# Mutating a minibinder against a DUF6593 domain-containing protein

The target is a DUF6593 domain-containing protein.

Target sequence: MEAYFDNKNNVLNAHIRTSYDDSVLYTVKSTSGFRGPRITILEDANPVLGQGSNRIVGAIHWKEKVFEVNGHRKPLAEIKRREGRIMHTTRYWRWGKERKEYEIRFDDDEWKATTDHGMSISARFEVSLRPHLFGKSKPPKFHLTTDTLEADEVFMILAFIYCEVKRQNRTNSGPTEGISAW

Starting binder: GLISEEEYLDWVDENVPDEEARAAAKELVRRYFAKLRAREARGEEVDDDDDDDLEDHLRRLLRRYEQ

Predicted complex (target, then binder):
């Protein structure tokens, strides 16, 4: 499945649309605090069984460091782990013990979620804005394999949003704002 | 588990043979931890995700000296 964020500058407040026919799959809404977002919710744009206009299927509680997937809340410490040595650290994401564990890495303006020690790509999240002489930039776009779509769709969307927001905050925040020390 | 400034400086001494690259890498480590201490002084929480930023910058720096 291929989908994109229709707000190329802000994944925290956008519609997620299928690339096939541009239909809205999810709405991403966020509240903000002084130090970035406070909560991000993922709403199903087409709720089943006519249970109202909006249905929250996922959330990121940024201050509390909690993910919510289909009404189940888990702390980031339970679903994200670090492994390895200095300069060889790997981040792994897993919603639960019975689920696949994904290695999520950023390279060349893209997040990749892989299994099998990096040999199987389960999901990608392209976040590059590449201005050309014509001034066009591309919207953020993600790709999920059929297996990932069936098993971990909401979890993967939240993980990609989390990772990208943290990456952007690392680039733009801290006491060295406006100083290129990195 | 956070990795300390001393651990990173020791890693640089042990793993970066080029003197110029080693000096630049140590300066990067010191600036990072100075920023981290400033954030803590403002009451900001620091977690293990912050190590990714330092290591990414170290990789980019060291790659430049390989060429």
């Amino acid at each position: 499945m291929e989908a994109y964020f229709d707000n190329k500058n802000n994944v925290l407040n956008a519609h997620i649309r299928t690339s096939y026919d541009d239909s809205v799959l999810y709405t991403v809404k966020s509240t903000s605090g002084f130090r970035g977002p406070r909560i991000t919710i993922l709403e199903d744009a087409n709720p089943v069984l006519g249970q109202g206009s909006n249905r929250i299927v996922g959330a990121i509680h940024w201050k509390e460091k909690v993910f919510e997937v289909n009404g189940h809340r888990k702390p980031l410490a339970e679903i994200k782990r670090r492994e390895g040595r200095i300069m060889h650290t790997t981040r792994y994401w897993r919603w639960g013990k019975e689920r696949k564990e994904y290695e999520i890495r950023f390279d060349d303006d893209e997040w990749k979620a892989t299994t099998d020690h990096g040999m199987s790509i389960s999901a990608r999240f392209e976040v590059s804005l590449r201005p050309h002489l014509f001034g066009k930039s591309k919207p953020p776009k993600f790709h999920l394999t059929t297996d990932t779509l069936e098993a971990d769709e909401v979890f993967m969307i939240l993980a990609f949003i989390y990772c990208e927001v943290k990456r952007q905050n690392r680039t733009n925040s801290g006491p060295t704002e406006g100083i290129s020390a990195w | 588990g956070l990795i300390s400034e001393e651990e990173y400086l020791d890693w640089v001494d042990e793993n970066v043979p080029d003197e110029e690259a080693r000096a630049a890498a140590k300066e990067l480590v010191r600036r990072y931890f100075a920023k981290l201490r400033a954030r803590e002084a403002r009451g900001e929480e620091v977690d293990d995700d912050d190590d990714d930023d330092l290591e990414d910058h170290l990789r980019r720096l060291l790659r430049r000296y390989e060429q």

Every structure and every effect on binding described here comes from a computed prediction of the interface, not from a measurement.

## Trial 1: p.Ile3Ala, p.Tyr8Asp and p.Glu45Ser

For p.Ile3Ala, p.Tyr8Asp and p.Glu45Ser together, the predicted result is a loss of binding relative to the starting design, our first reference. Originally, binder Ile3 and Tyr8 rest against target Ile86, Ile3 also meets target Arg82, and binder Glu45 pairs with target Lys65. The variant cannot be placed reliably. Removing hydrophobic cover from Ile86 is a plausible cause, but no mutation is isolated.

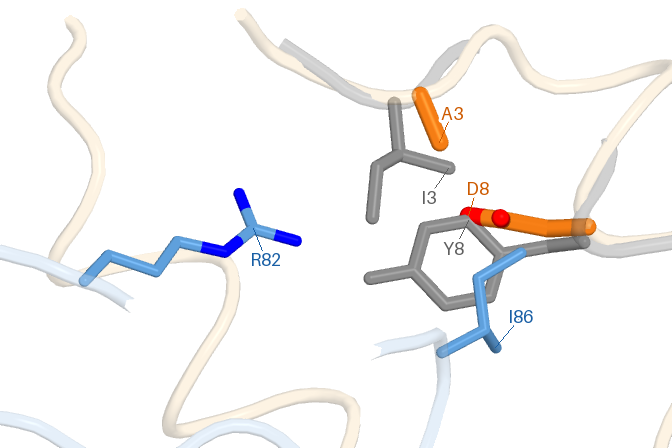
The p.Ile3Ala and p.Tyr8Asp mutations are overlaid on the reference pose, with old side chains gray, new ones orange, and target Arg82 and Ile86 blue. Dashes in these pictures mark polar contacts in a single prediction; the description keeps to bonds found in a majority of the models.

## Trial 2: p.Glu7Thr

Following p.Glu7Thr, the binder is expected to bind about as tightly as the reference, which stays. Either side chain at this helix 1 position only grazes target Ile86, so there is probably little at stake.

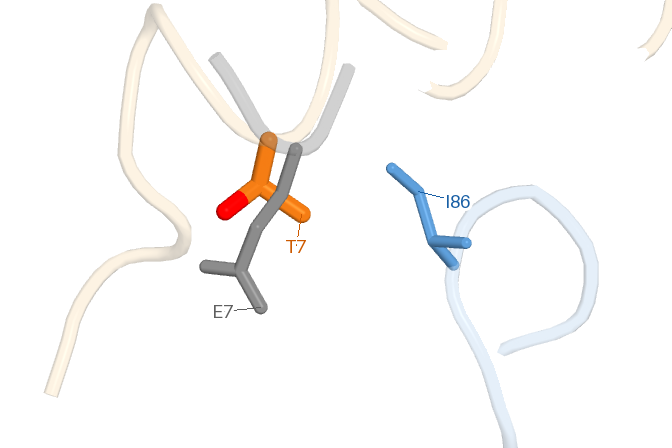
Binder p.Glu7Thr is shown beside target Ile86.

## Trial 3: p.Tyr32Trp and p.Lys35Arg

Judged against the reference, p.Tyr32Trp with p.Lys35Arg confers no clear change in predicted binding and is set aside. In helix 2, both original residues lie against target Trp182, and binder Lys35 hydrogen-bonds to target Thr176. Neither replacement holds a lasting contact, suggesting that those interactions contribute little.

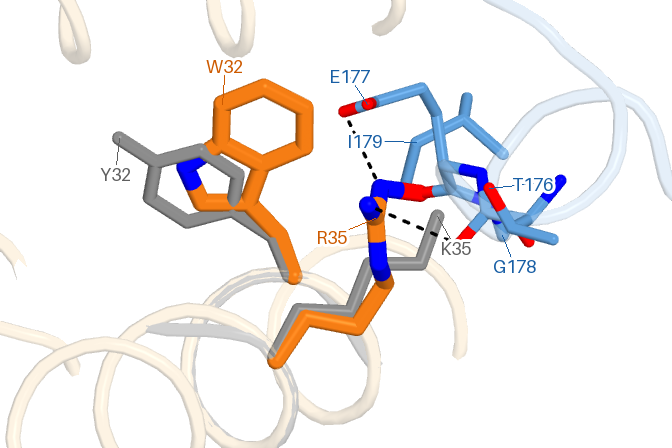
The old binder is overlaid on the new pose to show p.Tyr32Trp and p.Lys35Arg near target Thr176 to Ile179.

## Trial 4: p.Tyr32Met and p.Lys35Glu

The binder with p.Tyr32Met and p.Lys35Glu is a comparable predicted hit, so the reference stands. Both positions give up their contacts and merely brush target Ile179. The pose shifts: binder Leu28 and His57 leave target Trp182, while binder Asp56 gains a salt bridge to target Arg170, which may compensate.

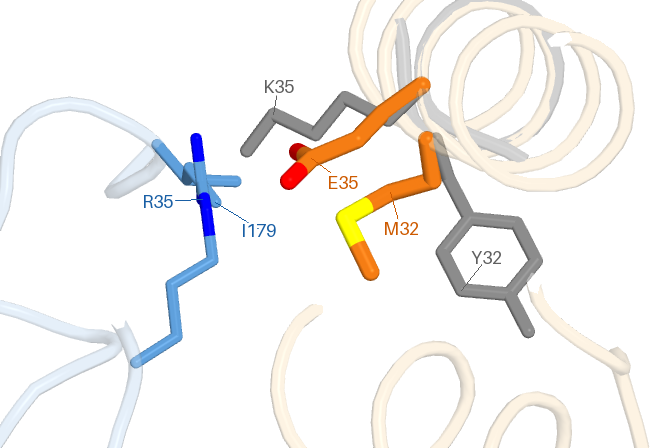
Binder p.Tyr32Met and p.Lys35Glu appear with target Arg35 and Ile179, the old binder overlaid on the new pose.

## Trial 5: p.Leu28Val

All told, the p.Leu28Val variant is modelled to bind much like the reference and is not kept. The shorter helix 2 side chain loses target Trp182 and the pose moves. Again, that contact appears dispensable.

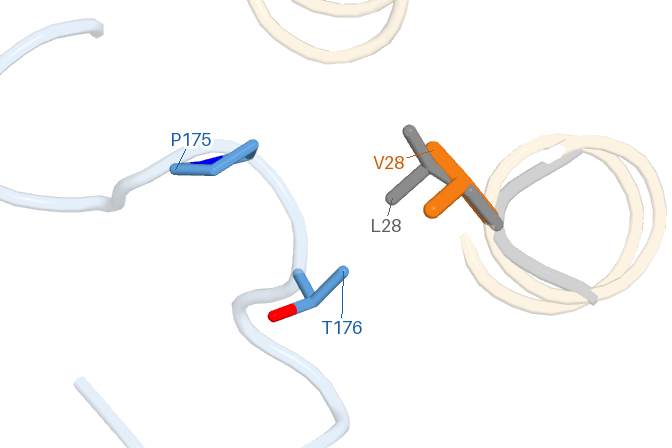
Binder p.Leu28Val appears with target Pro175 and Thr176, the old binder overlaid on the new pose.

## Trial 6: p.Asp48Gly, p.Leu58Tyr and p.Arg59Asn

If you make p.Asp48Gly, p.Leu58Tyr and p.Arg59Asn, predicted binding drops sharply, so the reference remains. In its helix 3, Asp48 forms a salt bridge with target Lys80 and a backbone hydrogen bond with target Arg91. Binder Leu58 and Arg59 press against target Met87, with Arg59 also hydrogen-bonding to its backbone. The variant has no dependable pose. Any of these contacts could matter, and glycine may also loosen the helix.

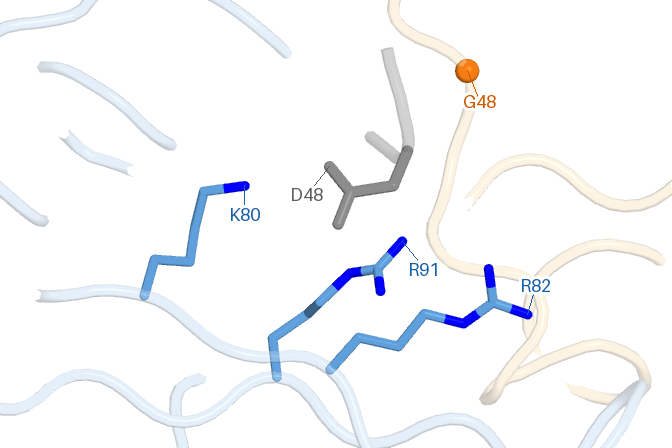
Binder p.Asp48Gly is overlaid on the reference pose near target Lys80, Arg82 and Arg91.

## Trial 7: p.Leu28Gln

For p.Leu28Gln, computed binding is on a par with the reference, which is retained. Polar glutamine only skims target Trp182, where leucine made fuller contact. Binder Leu54 now meets that ring, perhaps making up the difference.

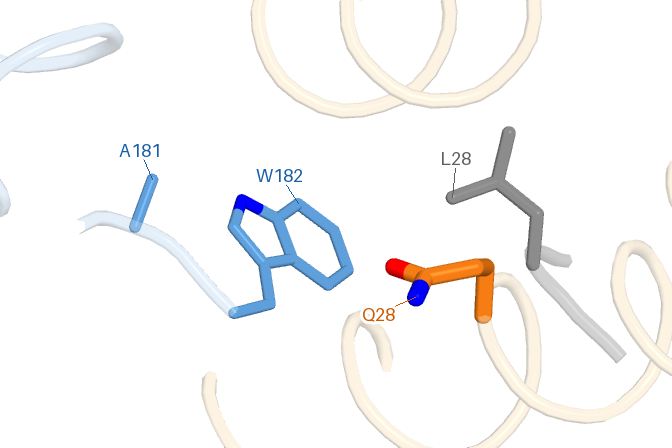
Binder p.Leu28Gln is shown with target Ala181 and Trp182.

## Trial 8: p.Glu45Ile

Following p.Glu45Ile, the binder is predicted to bind more tightly and becomes the reference. This loop residue trades a salt bridge with target Lys65 for packing against target Glu64 and Lys65. Charged side chains have nonpolar stems, and covering them may be worth more than an exposed ion pair.

The pose also shifts, so the gain need not be local. Binder Leu28 and His57 leave target Trp182, His57 meets target Ile179, and binder Asp47 loses its bridge to target Lys166.

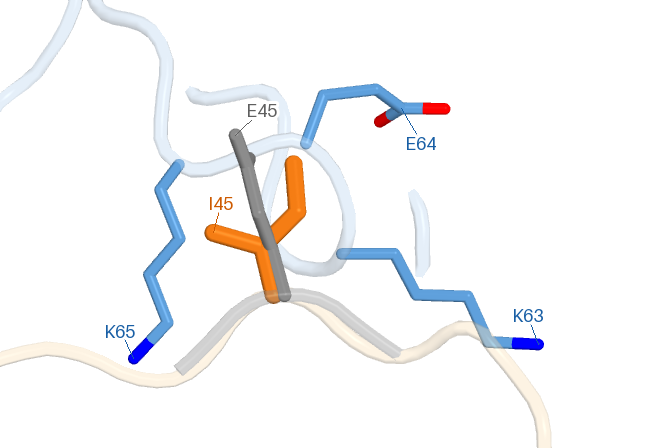
Binder p.Glu45Ile appears with target Lys63, Glu64 and Lys65, the old binder overlaid on the new pose.

## Trial 9: p.Asp48Asn

Judged against the new reference, p.Asp48Asn leaves predicted binding about level and is not adopted. Salt bridges to target Lys80 and Arg91 give way to a hydrogen bond with Lys80 and a backbone hydrogen bond with Arg91. A neutral polar residue apparently suffices here.

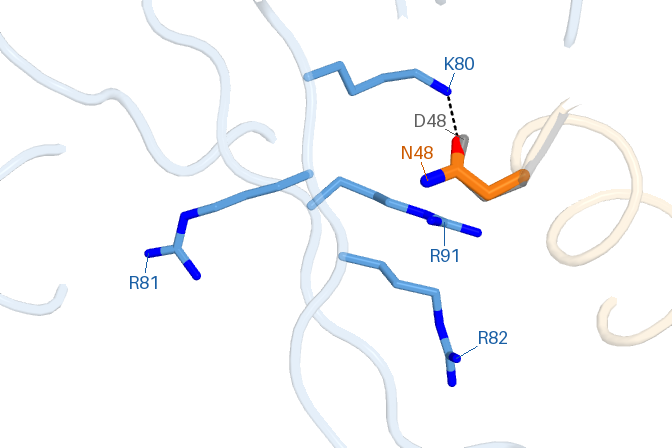
Binder p.Asp48Asn is shown with target Lys80, Arg81, Arg82 and Arg91.

## Trial 10: p.Asp51Glu and p.Glu55Asn

The binder with p.Asp51Glu and p.Glu55Asn is a weaker predicted hit and is dropped. In helix 3, Glu51 keeps the bridge to target Arg82 and adds packing. Binder Asn55 still touches target Met87 but lacks glutamate's hydrogen bond to its backbone. That loss is a plausible explanation, although neither mutation is tested alone.

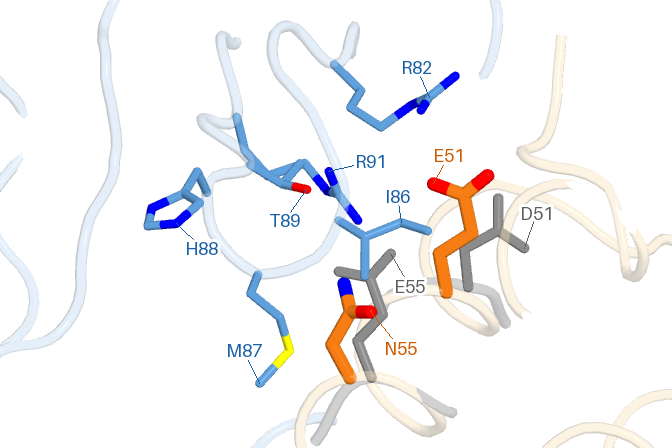
Binder p.Asp51Glu and p.Glu55Asn are shown with target Arg82, Ile86 to Thr89, and Arg91.

## Trial 11: p.Leu58Tyr

All told, the p.Leu58Tyr variant is predicted to bind far more weakly, and the reference holds. Tyrosine still meets target Met87, but neighboring binder Arg59 loses its packing there, and binder Tyr32 and His57 leave target Ile179. The larger ring probably fits poorly where leucine sits. This mutation could also account for much of the loss in trial 6.

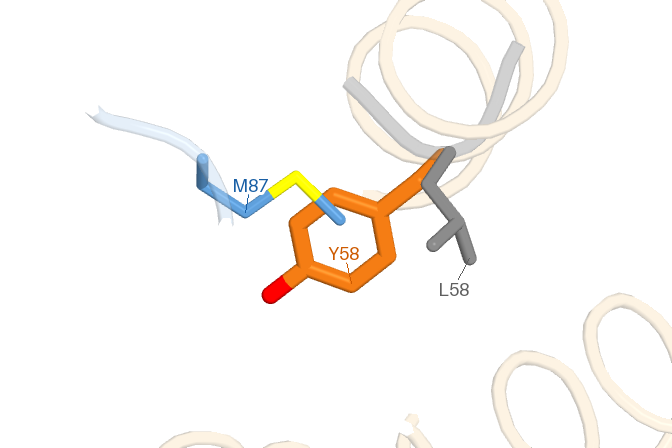
Binder p.Leu58Tyr is shown beside target Met87.

## Trial 12: p.Trp11Leu

If you make p.Trp11Leu, modelled binding falls steeply, so tryptophan stays. From helix 1, its broad ring covers target Ile86 and Met87. With leucine, no trustworthy bound arrangement emerges, suggesting that hydrophobicity without that size and shape is insufficient.

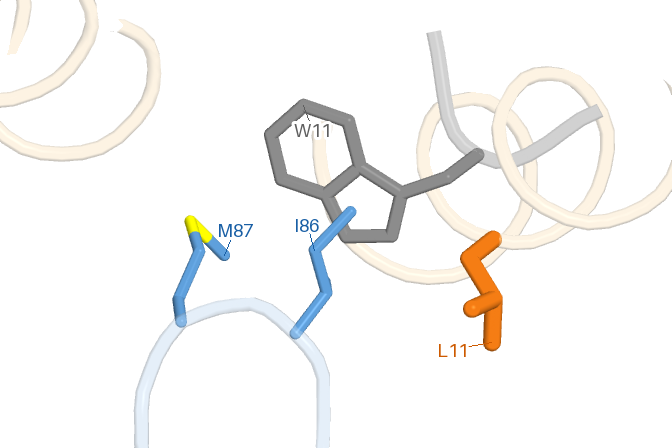
Binder p.Trp11Leu is shown with target Ile86 and Met87.

## Trial 13: p.Asp49Trp

For p.Asp49Trp, the predicted result is parity with the reference, which is unchanged. Early in helix 3, aspartate pairs with target Lys80 and hydrogen-bonds to target Tyr162. Tryptophan instead lies against target Lys80, Arg91, Tyr162 and Cys163, while binder Asp48 loses its bridge to Arg91. Added packing may roughly offset the lost polar interactions.

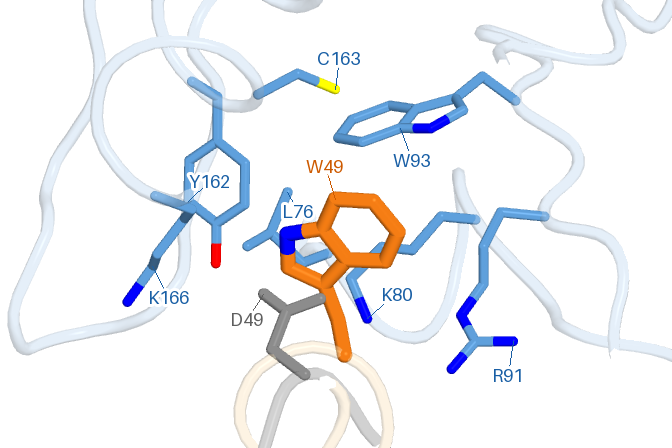
Binder p.Asp49Trp is shown among target residues including Lys80, Arg91, Tyr162 and Cys163.

## Trial 14: p.Lys35Arg

Following p.Lys35Arg, the binder is expected to bind more tightly, and this mutation joins p.Glu45Ile in the reference. Binder Lys35 touches target Ser180, whereas arginine reaches target Trp182, as binder Tyr32 now does. Target Arg170 also switches salt-bridge partners, from binder Asp53 to Asp56.

Arginine's flat guanidinium group may suit an aromatic neighbor. Context seems to matter, however: the same mutation brings no gain in trial 3, alongside binder Trp32 and Glu45.

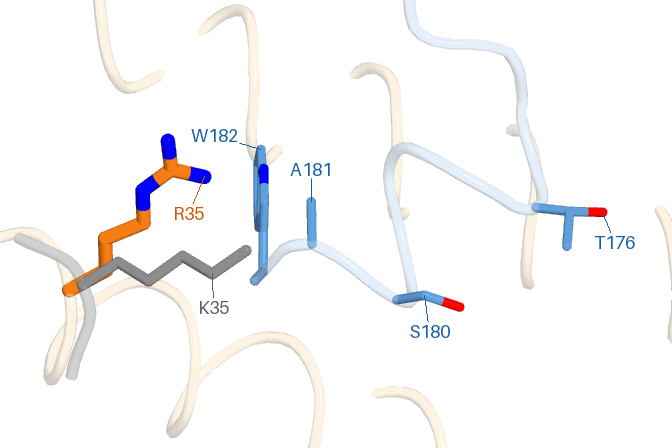
Binder p.Lys35Arg is shown with target Thr176, Ser180, Ala181 and Trp182.

## Trial 15: p.Tyr32Met, p.Asp51Glu and p.Asp56Phe

Judged against the reference, p.Tyr32Met, p.Asp51Glu and p.Asp56Phe improve predicted binding, and all are carried forward. Binder position 32 moves from target Trp182 to Pro175. The longer binder Glu51 bridges to target Arg91 as well as Arg82. Binder Phe56 gives up aspartate's bridge to target Arg170 but lies against both Arg170 and Thr171, and aromatic rings often pair well with arginine.

Credit cannot be assigned individually, since p.Tyr32Met and p.Asp51Glu appear earlier only in other combinations.

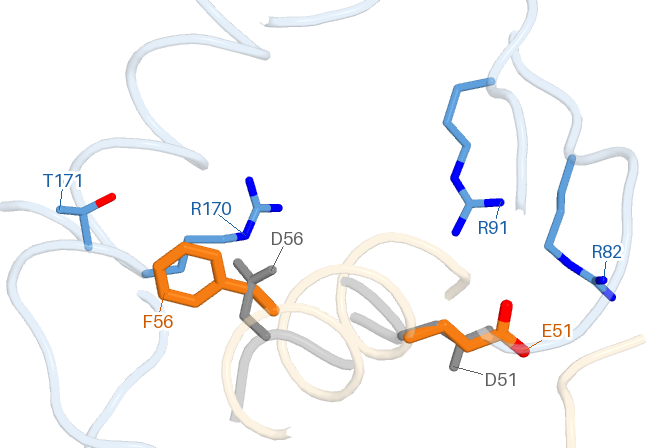
Binder p.Asp51Glu and p.Asp56Phe are shown with target Arg82, Arg91, Arg170 and Thr171.

## Trial 16: p.Met32Phe and p.Asp49Pro

The binder with p.Met32Phe and p.Asp49Pro is a far weaker predicted hit and is discarded. Binder position 32 exchanges target Pro175 for Ile179. Binder Pro49 merely touches target Lys80, losing bridges to target Lys65 and Lys80 and the hydrogen bond to target Tyr162. Unlike tryptophan, proline offers little replacement packing and may distort the backbone, though binder Phe32 could share the blame.

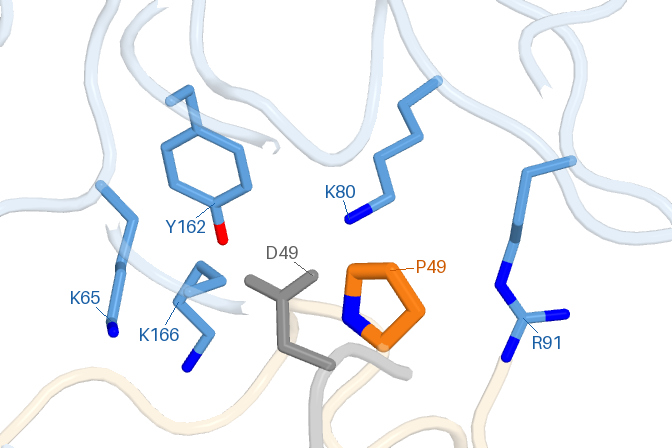
Binder p.Asp49Pro is shown with target Lys65, Lys80, Arg91, Tyr162 and Lys166.

## Trial 17: p.Ile3Pro and p.Ala34Pro

All told, the variant with p.Ile3Pro and p.Ala34Pro is predicted to bind more strongly and becomes the reference. In the binder's opening loop, Pro3 keeps target Ile86 but loses target Arg82. Binder position 34, in helix 2, has no persistent target contact before or after. Elsewhere, binder Asp49 gains packing against target Lys166. These contacts do not clearly explain the gain, especially as proline usually disfavors helices.

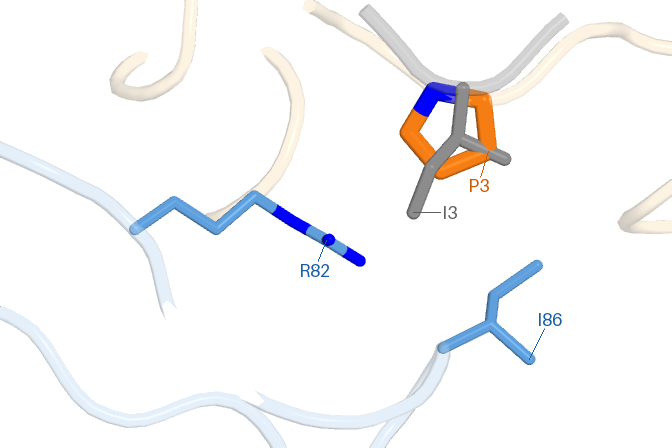
Binder p.Ile3Pro is shown with target Arg82 and Ile86.

## Trial 18: p.Trp11Ile

If you make p.Trp11Ile, predicted binding goes down sharply, and the reference stays. Where tryptophan spans target Ile86 and Met87, isoleucine leaves the binder's placement uncertain. As with leucine, a smaller aliphatic side chain seems unable to replace the ring.

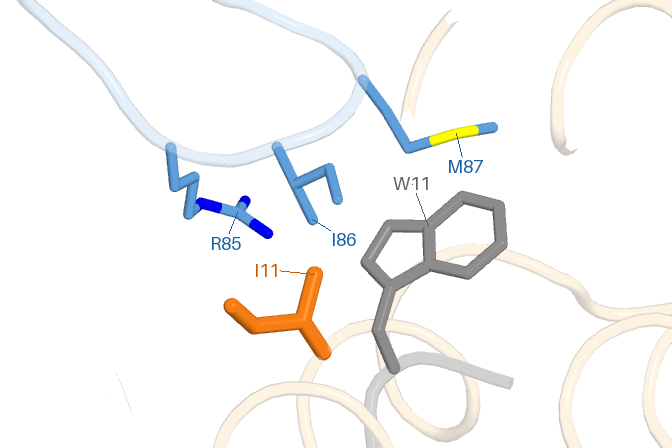
Binder p.Trp11Ile is shown with target Arg85, Ile86 and Met87.

## The resulting design

The best design comes from trial 17 and is predicted to bind far better than the start, with a confidently modelled interface. It carries p.Ile3Pro, p.Tyr32Met, p.Ala34Pro, p.Lys35Arg, p.Glu45Ile, p.Asp51Glu and p.Asp56Phe.

Final sequence: GLPSEEEYLDWVDENVPDEEARAAAKELVRRMFPRLRAREARGEIVDDDDEDDLEFHLRRLLRRYEQ

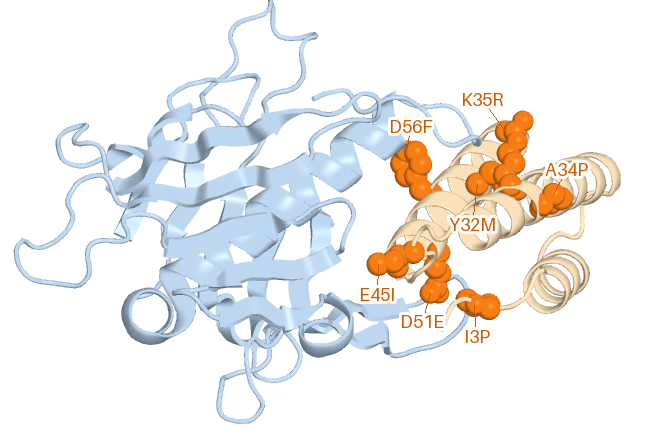
The whole final complex shows the target in pale blue and the binder in pale orange, with side chains that differ from the start as orange spheres.

## What this target wants from a binder

Above all, the predictions favor a close hydrophobic fit around target Ile86 and Met87. That means tryptophan at binder position 11 and leucine at 58, accompanied by binder Pro3 and Tyr8, with binder Glu55 and Arg59 hydrogen-bonding to the Met87 backbone.

They also favor a largely acidic start to helix 3, with binder Asp48, Asp49, Glu51 and Asp52 facing target Lys80, Arg82 and Arg91. Not every charge is required, since asparagine at 48 or tryptophan at 49 is tolerated.

Isoleucine at binder position 45 and, in that background, arginine at 35 each improve predicted binding. Binder Met32, Glu51 and Phe56 are favored only as a group, as are Pro3 and Pro34. Contacts with target Trp182 appear replaceable.

The predictions argue against smaller aliphatic residues at binder position 11 and tyrosine at 58. With less certainty, because these mutations come in combinations, they also discourage stripping hydrophobic cover from positions 3 and 8, shortening 55 or 59 to asparagine, and placing glycine at 48 or proline at 49.